# Tuning a minibinder against a DUF4325 protein

The target was a DUF4325 domain-containing protein from Methylobacteriaceae.

Target sequence: MVIRIIDIVPGADTGTQGNIVYLCLKKLLETNHVVIVSFEDIETATSSFVNAAFVQLLDVLSFLEFKDRIKVTKSGKQINDMIKTRMLQESSKIAA

Starting binder sequence: SDLDELKAQIAELEEAKKQVTKPADLAKVEAQIAEAKKAYEAMKEAYEAGNFNENDLFVYSLLKQYLMIQIKKARILIKYFIAKNQ

Modelled complex:
């Protein structure tokens, strides 16, 4: 299943846009083992967008399940680095 | 290699956990080491399957850093439980 972010929201700039993408991804993951997320026509992503769209998925997926089930495509270096940084920051939390 | 070095660090954790004596504390340490081992196996699979395109390098780098974080968390947890029980 391939989904373009620009088909859902006008950009990767806000937490509100991220939450919309998150809800779409969570729904698609119910019926698709892998969801391919395309950043076509999107040059940058904010931390607010990435936290809402992707980091929030760790509420329902383990980190390794996220790695296996979410594939990001057509993303530039800034977007890849933002996703990586935010996902790893969340994974560094020590559970009580 | 990265895989050999990180495997050795996991082996160090297996040895260090022997100093954690309370069963509940040891169970938490063992869960953290198990997560590190899962990350190691995923990293090894990515390395062996890698086609050296940008996506494969990104995934390998992500797994390596995730594994390093899990090893660090286990190391901190072991030190905490050893200190708590002295």
């Amino acid at each position: 299943m391939v989904i373009r972010i620009i088909d859902i929201v006008p950009g990767a700039d806000t937490g509100t846009q991220g939450n919309i993408v998150y809800l779409c991804l969570k729904k698609l993951l119910e019926t698709n083992h892998v969801v391919i997320v395309s950043f076509e026509d999107i040059e940058t992503a904010t931390s607010s967008f990435v936290n809402a769209a992707f980091v929030q998925l760790l509420d329902v997926l383990s980190f390794l399940e996220f790695k296996d089930r979410i594939k990001v495509t057509k993303s530039g270096k800034q977007i890849n680095d933002m996703i990586k940084t935010r996902m790893l920051q969340e994974s560094s939390k020590i559970a009580a | 290699s990265d895989l050999d070095e990180l495997k050795a660090q996991i082996a160090e954790l297996e040895e260090a956990k022997k100093q954690v004596t309370k069963p509940a504390d040891l169970a938490k340490v063992e869960a953290q080491i198990a997560e590190a081992k899962k990350a190691y196996e995923a990293m090894k699979e990515a390395y062996e399957a890698g086609n050296f395109n940008e996506n494969d390098l990104f995934v390998y780098s992500l797994l390596k850093q995730y594994l390093m974080i899990q090893i660090k968390k286990a190391r901190i947890l072991i030190k905490y439980f050893i200190a708590k029980n002295q």

All structures and binding outcomes here were predicted by computer, and none was measured.

## Candidate 1

The binder's first mutations were Ala8Arg, Ala34Glu and Gln65Glu. The alanines, on helices 1 and 2, had no lasting target contact, while Gln65 on helix 3 lay against target Leu88. Relative to the start, the set was predicted to be neutral for binding, and it was not kept. Glu65 retained that packing and added a salt bridge to target Lys84, but the charge pair brought no evident net gain.

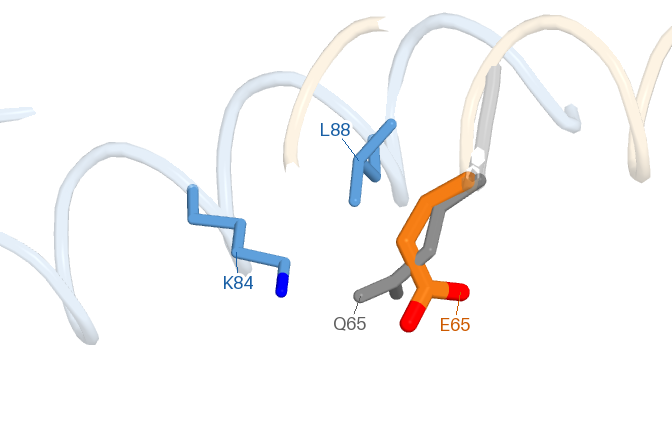
Gln65Glu beside target Lys84 and Leu88, with the old side chain gray, the new one orange and target residues blue. Only one of the repeated predictions is pictured each time, with dashes for its possible hydrogen bonds; the description keeps to bonds found in a majority of the models.

## Candidate 2

Ser61Arg, Gln65Met and Ile69Leu all fell on helix 3. Ser61 had hydrogen-bonded to target Lys84, Gln65 and Ile69 had met target Leu88, and Ile69 also touched target Ser92. Carrying these mutations, the modelled complex appeared less stable than the current lead, still the starting design. No reliable binding position emerged, though arginine may have been repelled by the lysine's like charge.

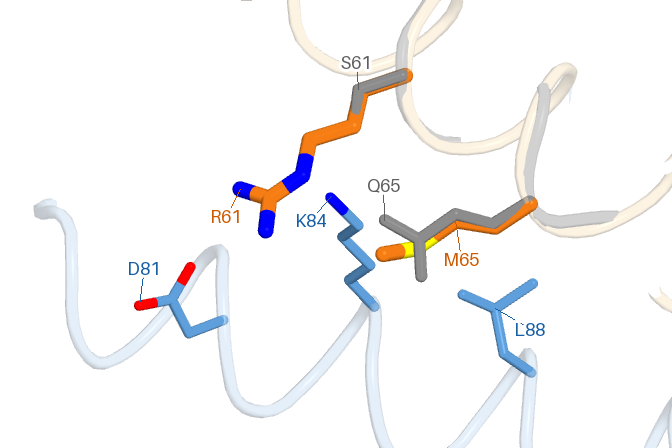
Gln65Met and Ser61Arg, overlaid on the lead's pose, near target Asp81, Lys84 and Leu88.

## Candidate 3

Ala39Gly changed a helix 2 residue that grazed target Leu64. Leu62Phe replaced a contact with target Phe63 and Leu88, and Ile69Glu one with target Leu88 and Ser92. Together they were predicted to weaken binding greatly, leaving the binder's placement uncertain. Phenylalanine may have crowded a snug site, and glutamate is a poor partner for a greasy leucine.

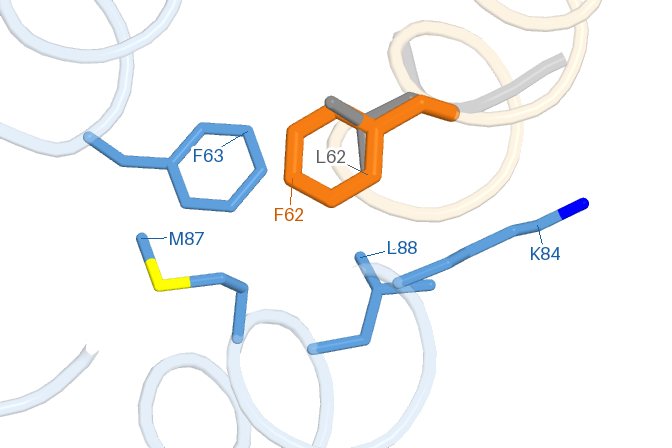
Leu62Phe, overlaid on the lead's pose, among target Phe63, Lys84, Met87 and Leu88.

## Candidate 4

Next came Lys38Val, Ser61Trp and Tyr66Leu. Lys38 on helix 2 had brushed target Leu64, Ser61 had bonded to target Lys84, and Tyr66 had rested against target Phe63, Leu64 and Ser91. The variant was predicted to bind far worse and had no convincing fit. Plausibly, tryptophan could not replace serine's small hydroxyl, and leucine covered less surface than the aromatic ring.

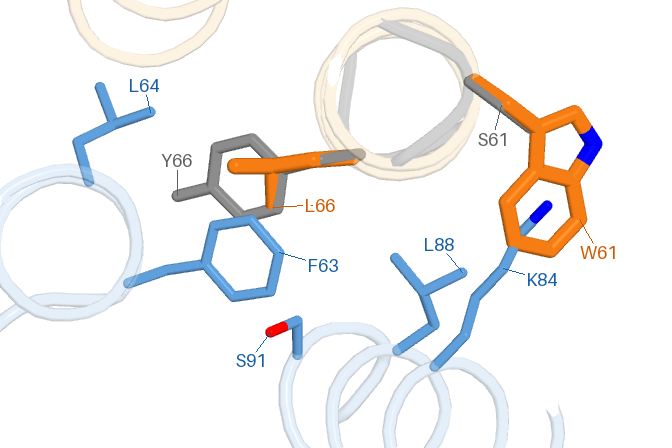
Tyr66Leu and Ser61Trp, overlaid on the lead's pose, near target Phe63, Leu64 and Lys84.

## Candidate 5

Gln65Trp and Ile69Trp enlarged two neighbors of target Leu88, while Tyr66Phe removed the hydroxyl from the ring touching target Phe63, Leu64 and Ser91. The change was computed to hurt binding severely. The new contacts were unresolved, but two tryptophans a helical turn apart may have been too bulky.

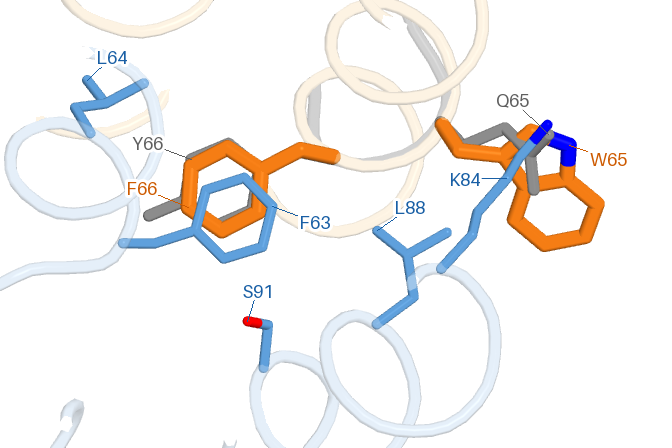
Tyr66Phe and Gln65Trp, overlaid on the lead's pose, near target Phe63, Leu88 and Ser91.

## Candidate 6

Gln65Glu returned beside target Leu88, now with Leu6Ala and Asn55Gln. Leu6 on helix 1 had no regular target partner, and Asn55 on helix 3 skimmed target Lys71 and Val72. By prediction, the set was likely beneficial for binding, and it became the current lead.

Glu65 again formed its salt bridge with target Lys84, and Gln55 brushed only target Val72. Since the same bridge accompanied a neutral result in candidate 1, the companion mutations probably mattered in one or both cases.

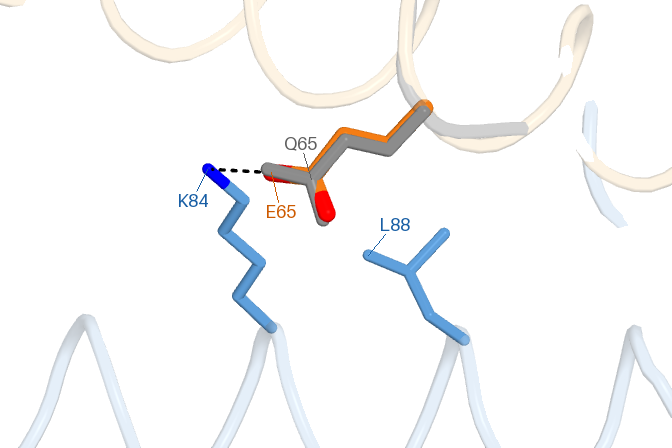
Gln65Glu with target Lys84 and Leu88.

## Candidate 7

Lys22Val in a loop, plus Ala24Glu and Met43Phe on helix 2, altered positions without persistent target contacts. With them, the modelled complex appeared more stable than the current lead, and all were carried forward. The new side chains also stayed off the interface, so contacts did not explain the gain.

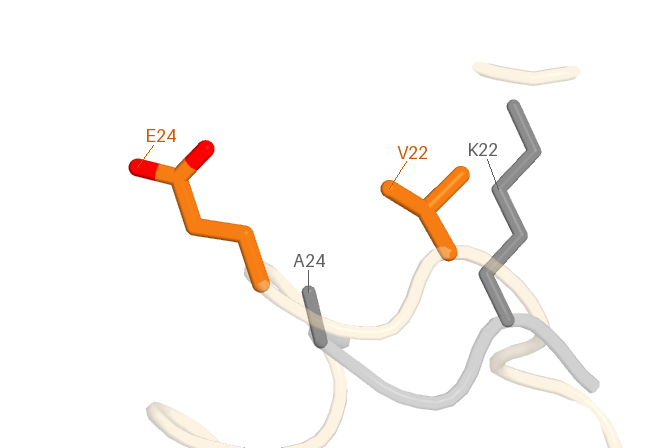
Lys22Val and Ala24Glu, with no target residue close enough to draw.

## Candidate 8

Asp2Glu on helix 1 joined Leu77Ile and Ile82Val on helix 3, none of whose original residues consistently reached the target. The mutations were predicted to improve binding and entered the current lead. Ile77 now grazed target Ile94, a small hydrophobic contact that may have contributed, although its effect was not isolated.

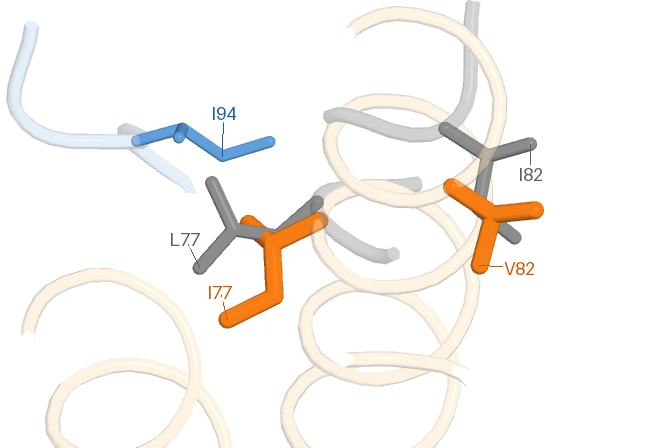
Leu77Ile and Ile82Val, shown with target Ile94.

## Candidate 9

Ala39Gly, near target Leu64, was combined with Gln70Leu and Lys73Glu on helix 3. In the current lead, Gln70 hydrogen-bonded to the target backbone at Ser91. Lys73 did so at target Ser91 and Lys93 while lying along target Ser92 and Ile94.

This variant was predicted to bind far worse, with no dependable arrangement. Neither leucine nor charged glutamate has a side chain that can donate a hydrogen bond to a backbone carbonyl, which likely loosened this end of the interface.

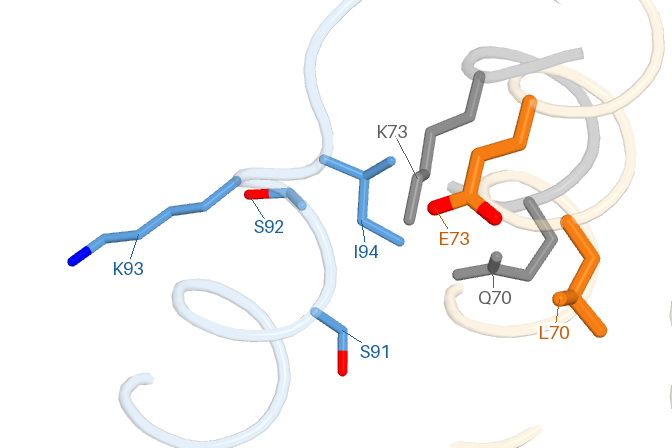
Lys73Glu and Gln70Leu beside target Ser91, Ser92, Lys93 and Ile94.

## Candidate 10

Ser61Trp, Tyr66Glu and Ile69Leu replaced partners of target Lys84, Phe63 and Leu88, respectively. The change was predicted to hurt binding badly, and the binder could not be placed with confidence. Besides the loss of serine's hydroxyl, a charge facing the hydrophobic target pair Phe63 and Leu64 was probably costly.

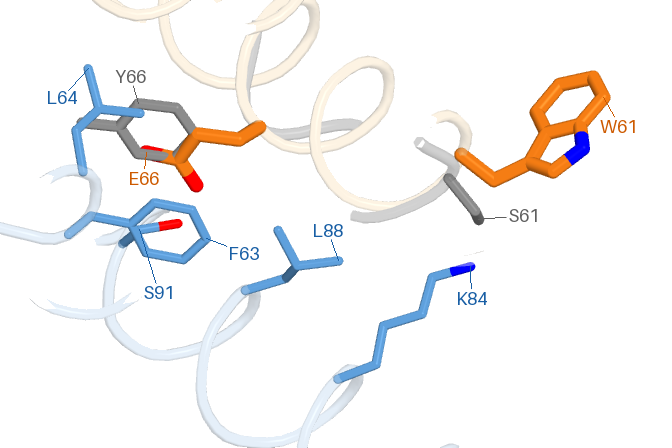
Ser61Trp and Tyr66Glu, overlaid on the lead's pose, near target Phe63, Leu64 and Lys84.

## Candidate 11

Phe58Gln changed a helix 3 ring resting on target Asn80 and Lys84. Alongside it, Ile69Glu altered the contact with target Leu88 and Ser92, and Gln70Arg the bond to target Ser91. Relative to the current lead, the set was predicted to be highly detrimental. No trustworthy geometry resulted, but making two hydrophobic contacts polar was a plausible cause.

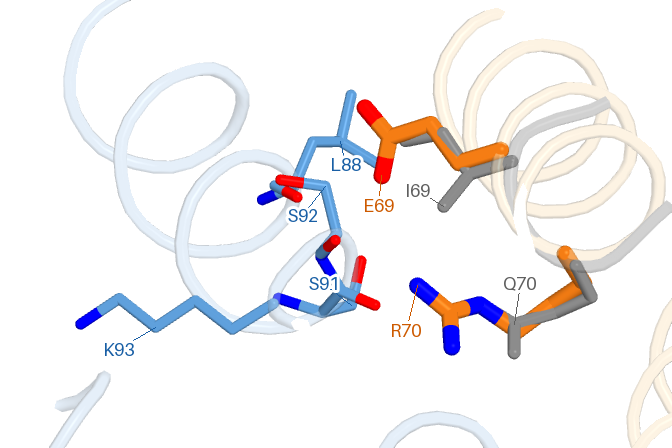
Ile69Glu and Gln70Arg, overlaid on the lead's pose, near target Leu88, Ser91 and Ser92.

## Candidate 12

This candidate carried Val59Gln, Glu65Ser and Tyr66Val. Val59 had leaned on target Lys67, Glu65 on target Lys84 and Leu88, and Tyr66 on the patch around target Phe63. The modelled complex appeared much less stable than the current lead, and its contacts were unclear. The shorter side chains at binder positions 65 and 66 may have left gaps.

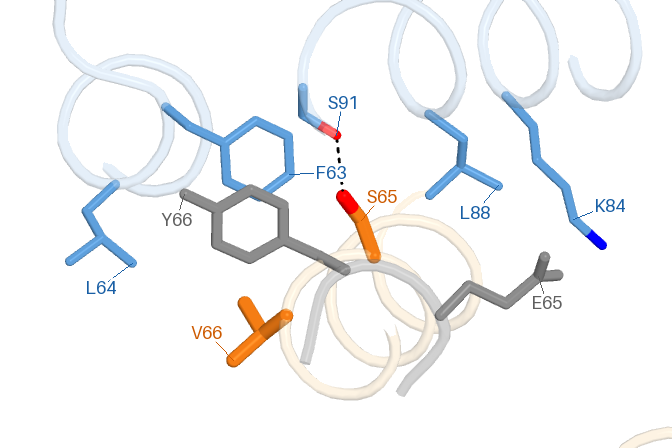
Tyr66Val and Glu65Ser with target Phe63, Leu64, Lys84, Leu88 and Ser91.

## Candidate 13

Phe58Met, Leu63Met and Lys73Arg respectively altered contacts with target Asn80 and Lys84, target Lys67, and target Ser91 through Ile94. They were predicted to weaken binding sharply.

Met58 kept target Asn80 but lost Lys84. Arg73 retained the backbone bond to target Ser91 and reached target Ala95, but gave up lysine's other contacts. Binder Val59 and Ile76 also lost their packing. There were gains, including Met63 against target Phe63 and a salt bridge from binder Glu45 to target Lys67, though that glutamate also neared the like-charged target Asp68. Preserving chemical class apparently did not preserve fit.

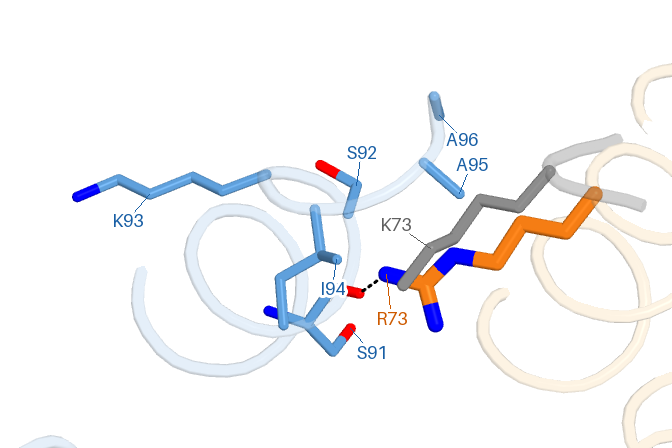
Lys73Arg beside target residues Ser91 through Ala96.

## Candidate 14

Leu62Val, Tyr66Ile and Ile69Asn ran along successive turns of helix 3, where the original residues covered target Phe63, Leu64 and Leu88. The variant was predicted to bind far worse and lacked a well-defined docking position. Shorter reach may have spoiled the packing, and all three replacements tend to be modest or poor helix formers.

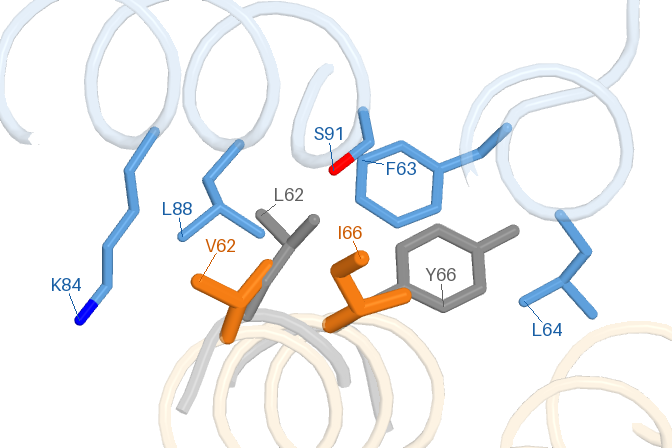
Leu62Val and Tyr66Ile, overlaid on the lead's pose, near target Phe63, Leu64 and Leu88.

## Candidate 15

Glu65Pro, Tyr66Phe and Lys73Tyr changed the salt-bridge partner of target Lys84, the ring against target Phe63, and the donor to the target backbone at Ser91 and Lys93. The change was computed to hurt binding greatly, with no credible placement. Proline may have distorted helix 3, and tyrosine probably could not reproduce lysine's hydrogen bonding.

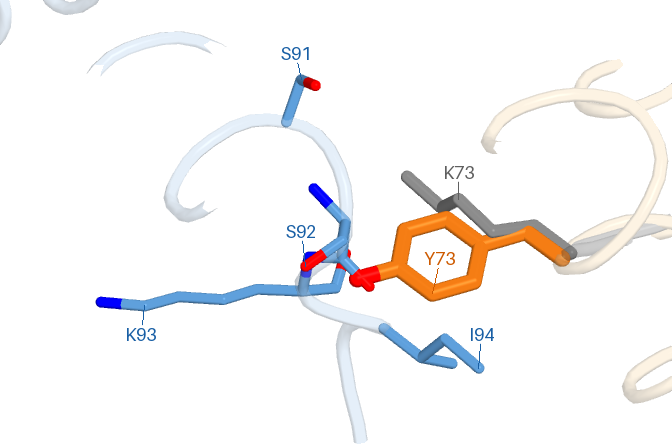
Lys73Tyr, overlaid on the lead's pose, beside target Ser91 through Ile94.

## Candidate 16

Tyr47Asp on helix 2, Asn51Gln in a loop and Leu67Val on helix 3 affected residues outside the interface. The prediction marked them as likely beneficial for binding, so they joined the current lead. None gained a lasting target contact, leaving the improvement unexplained.

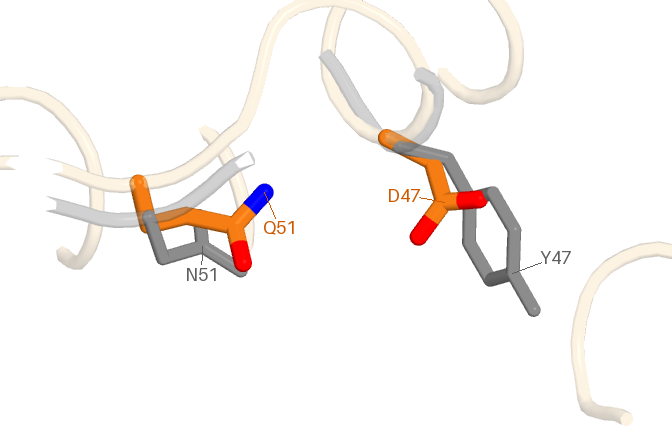
Tyr47Asp and Asn51Gln, with no target residue near enough to show.

## Candidate 17

Ala39Gly, at the light contact with target Leu64, came with Met68Lys and the reversion Val82Ile, both at helix 3 positions that had not engaged the target. The modelled complex appeared more stable than the current lead, and the mutations were kept.

Gly39 still skimmed target Leu64, the other two stayed clear, and binder Glu65 lost its salt bridge, so contacts did not account for the gain. The result suggested that the bridge was dispensable, and that candidates 3 and 9 suffered mainly from their helix 3 mutations.

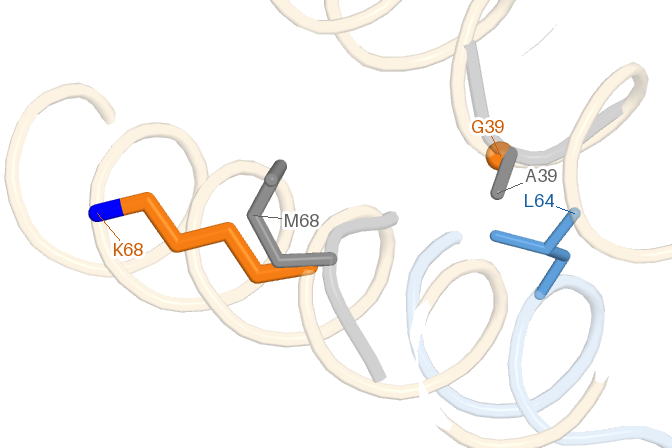
Ala39Gly and Met68Lys, shown with target Leu64.

## The final design and what the target wants

Candidate 17 was the best overall and was predicted to bind far better than the start. It accumulated the mutations of candidates 6, 7, 8, 16 and 17, with binder position 82 restored to isoleucine.

Final binder sequence: SELDEAKAQIAELEEAKKQVTVPEDLAKVEAQIAEAKKGYEAFKEADEAGQFNEQDLFVYSLLKEYVKIQIKKARIIIKYFIAKNQ

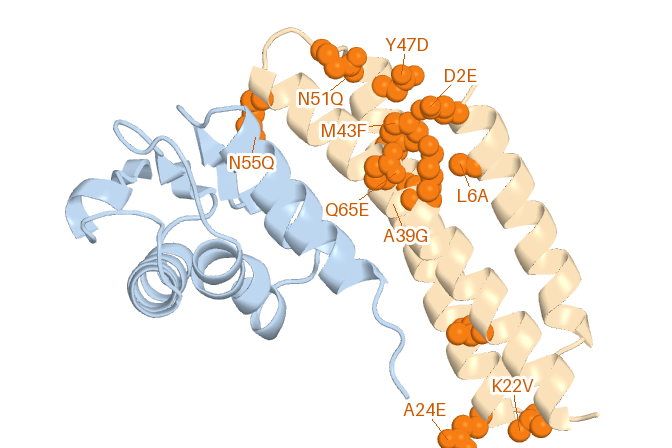
The final complex, with the target pale blue, the binder pale orange and side chains differing from the start as orange spheres.

The predictions favored a hydrophobic stripe along binder helix 3, with aliphatic Leu62 and Ile69 and aromatic Tyr66 covering target Phe63, Leu64 and Leu88. Around them, the Phe58 ring met target Asn80 and Lys84, Val59 and Leu63 lay against target Lys67, and Ile76 met target Ile94. Polar binder residues completed the fit: small Ser61 bonded to target Lys84, while Gln70 and Lys73 bonded to the target backbone around Ser91. Binder position 65 accepted glutamine or glutamate.

Because mutations came in groups, individual preferences remained inferences. Still, the predictions argued against charging, shortening or enlarging the central stripe, adding bulk at binder position 61, replacing Lys73, or putting proline in helix 3. They favored preserving that face while varying its edges and the scaffold behind it.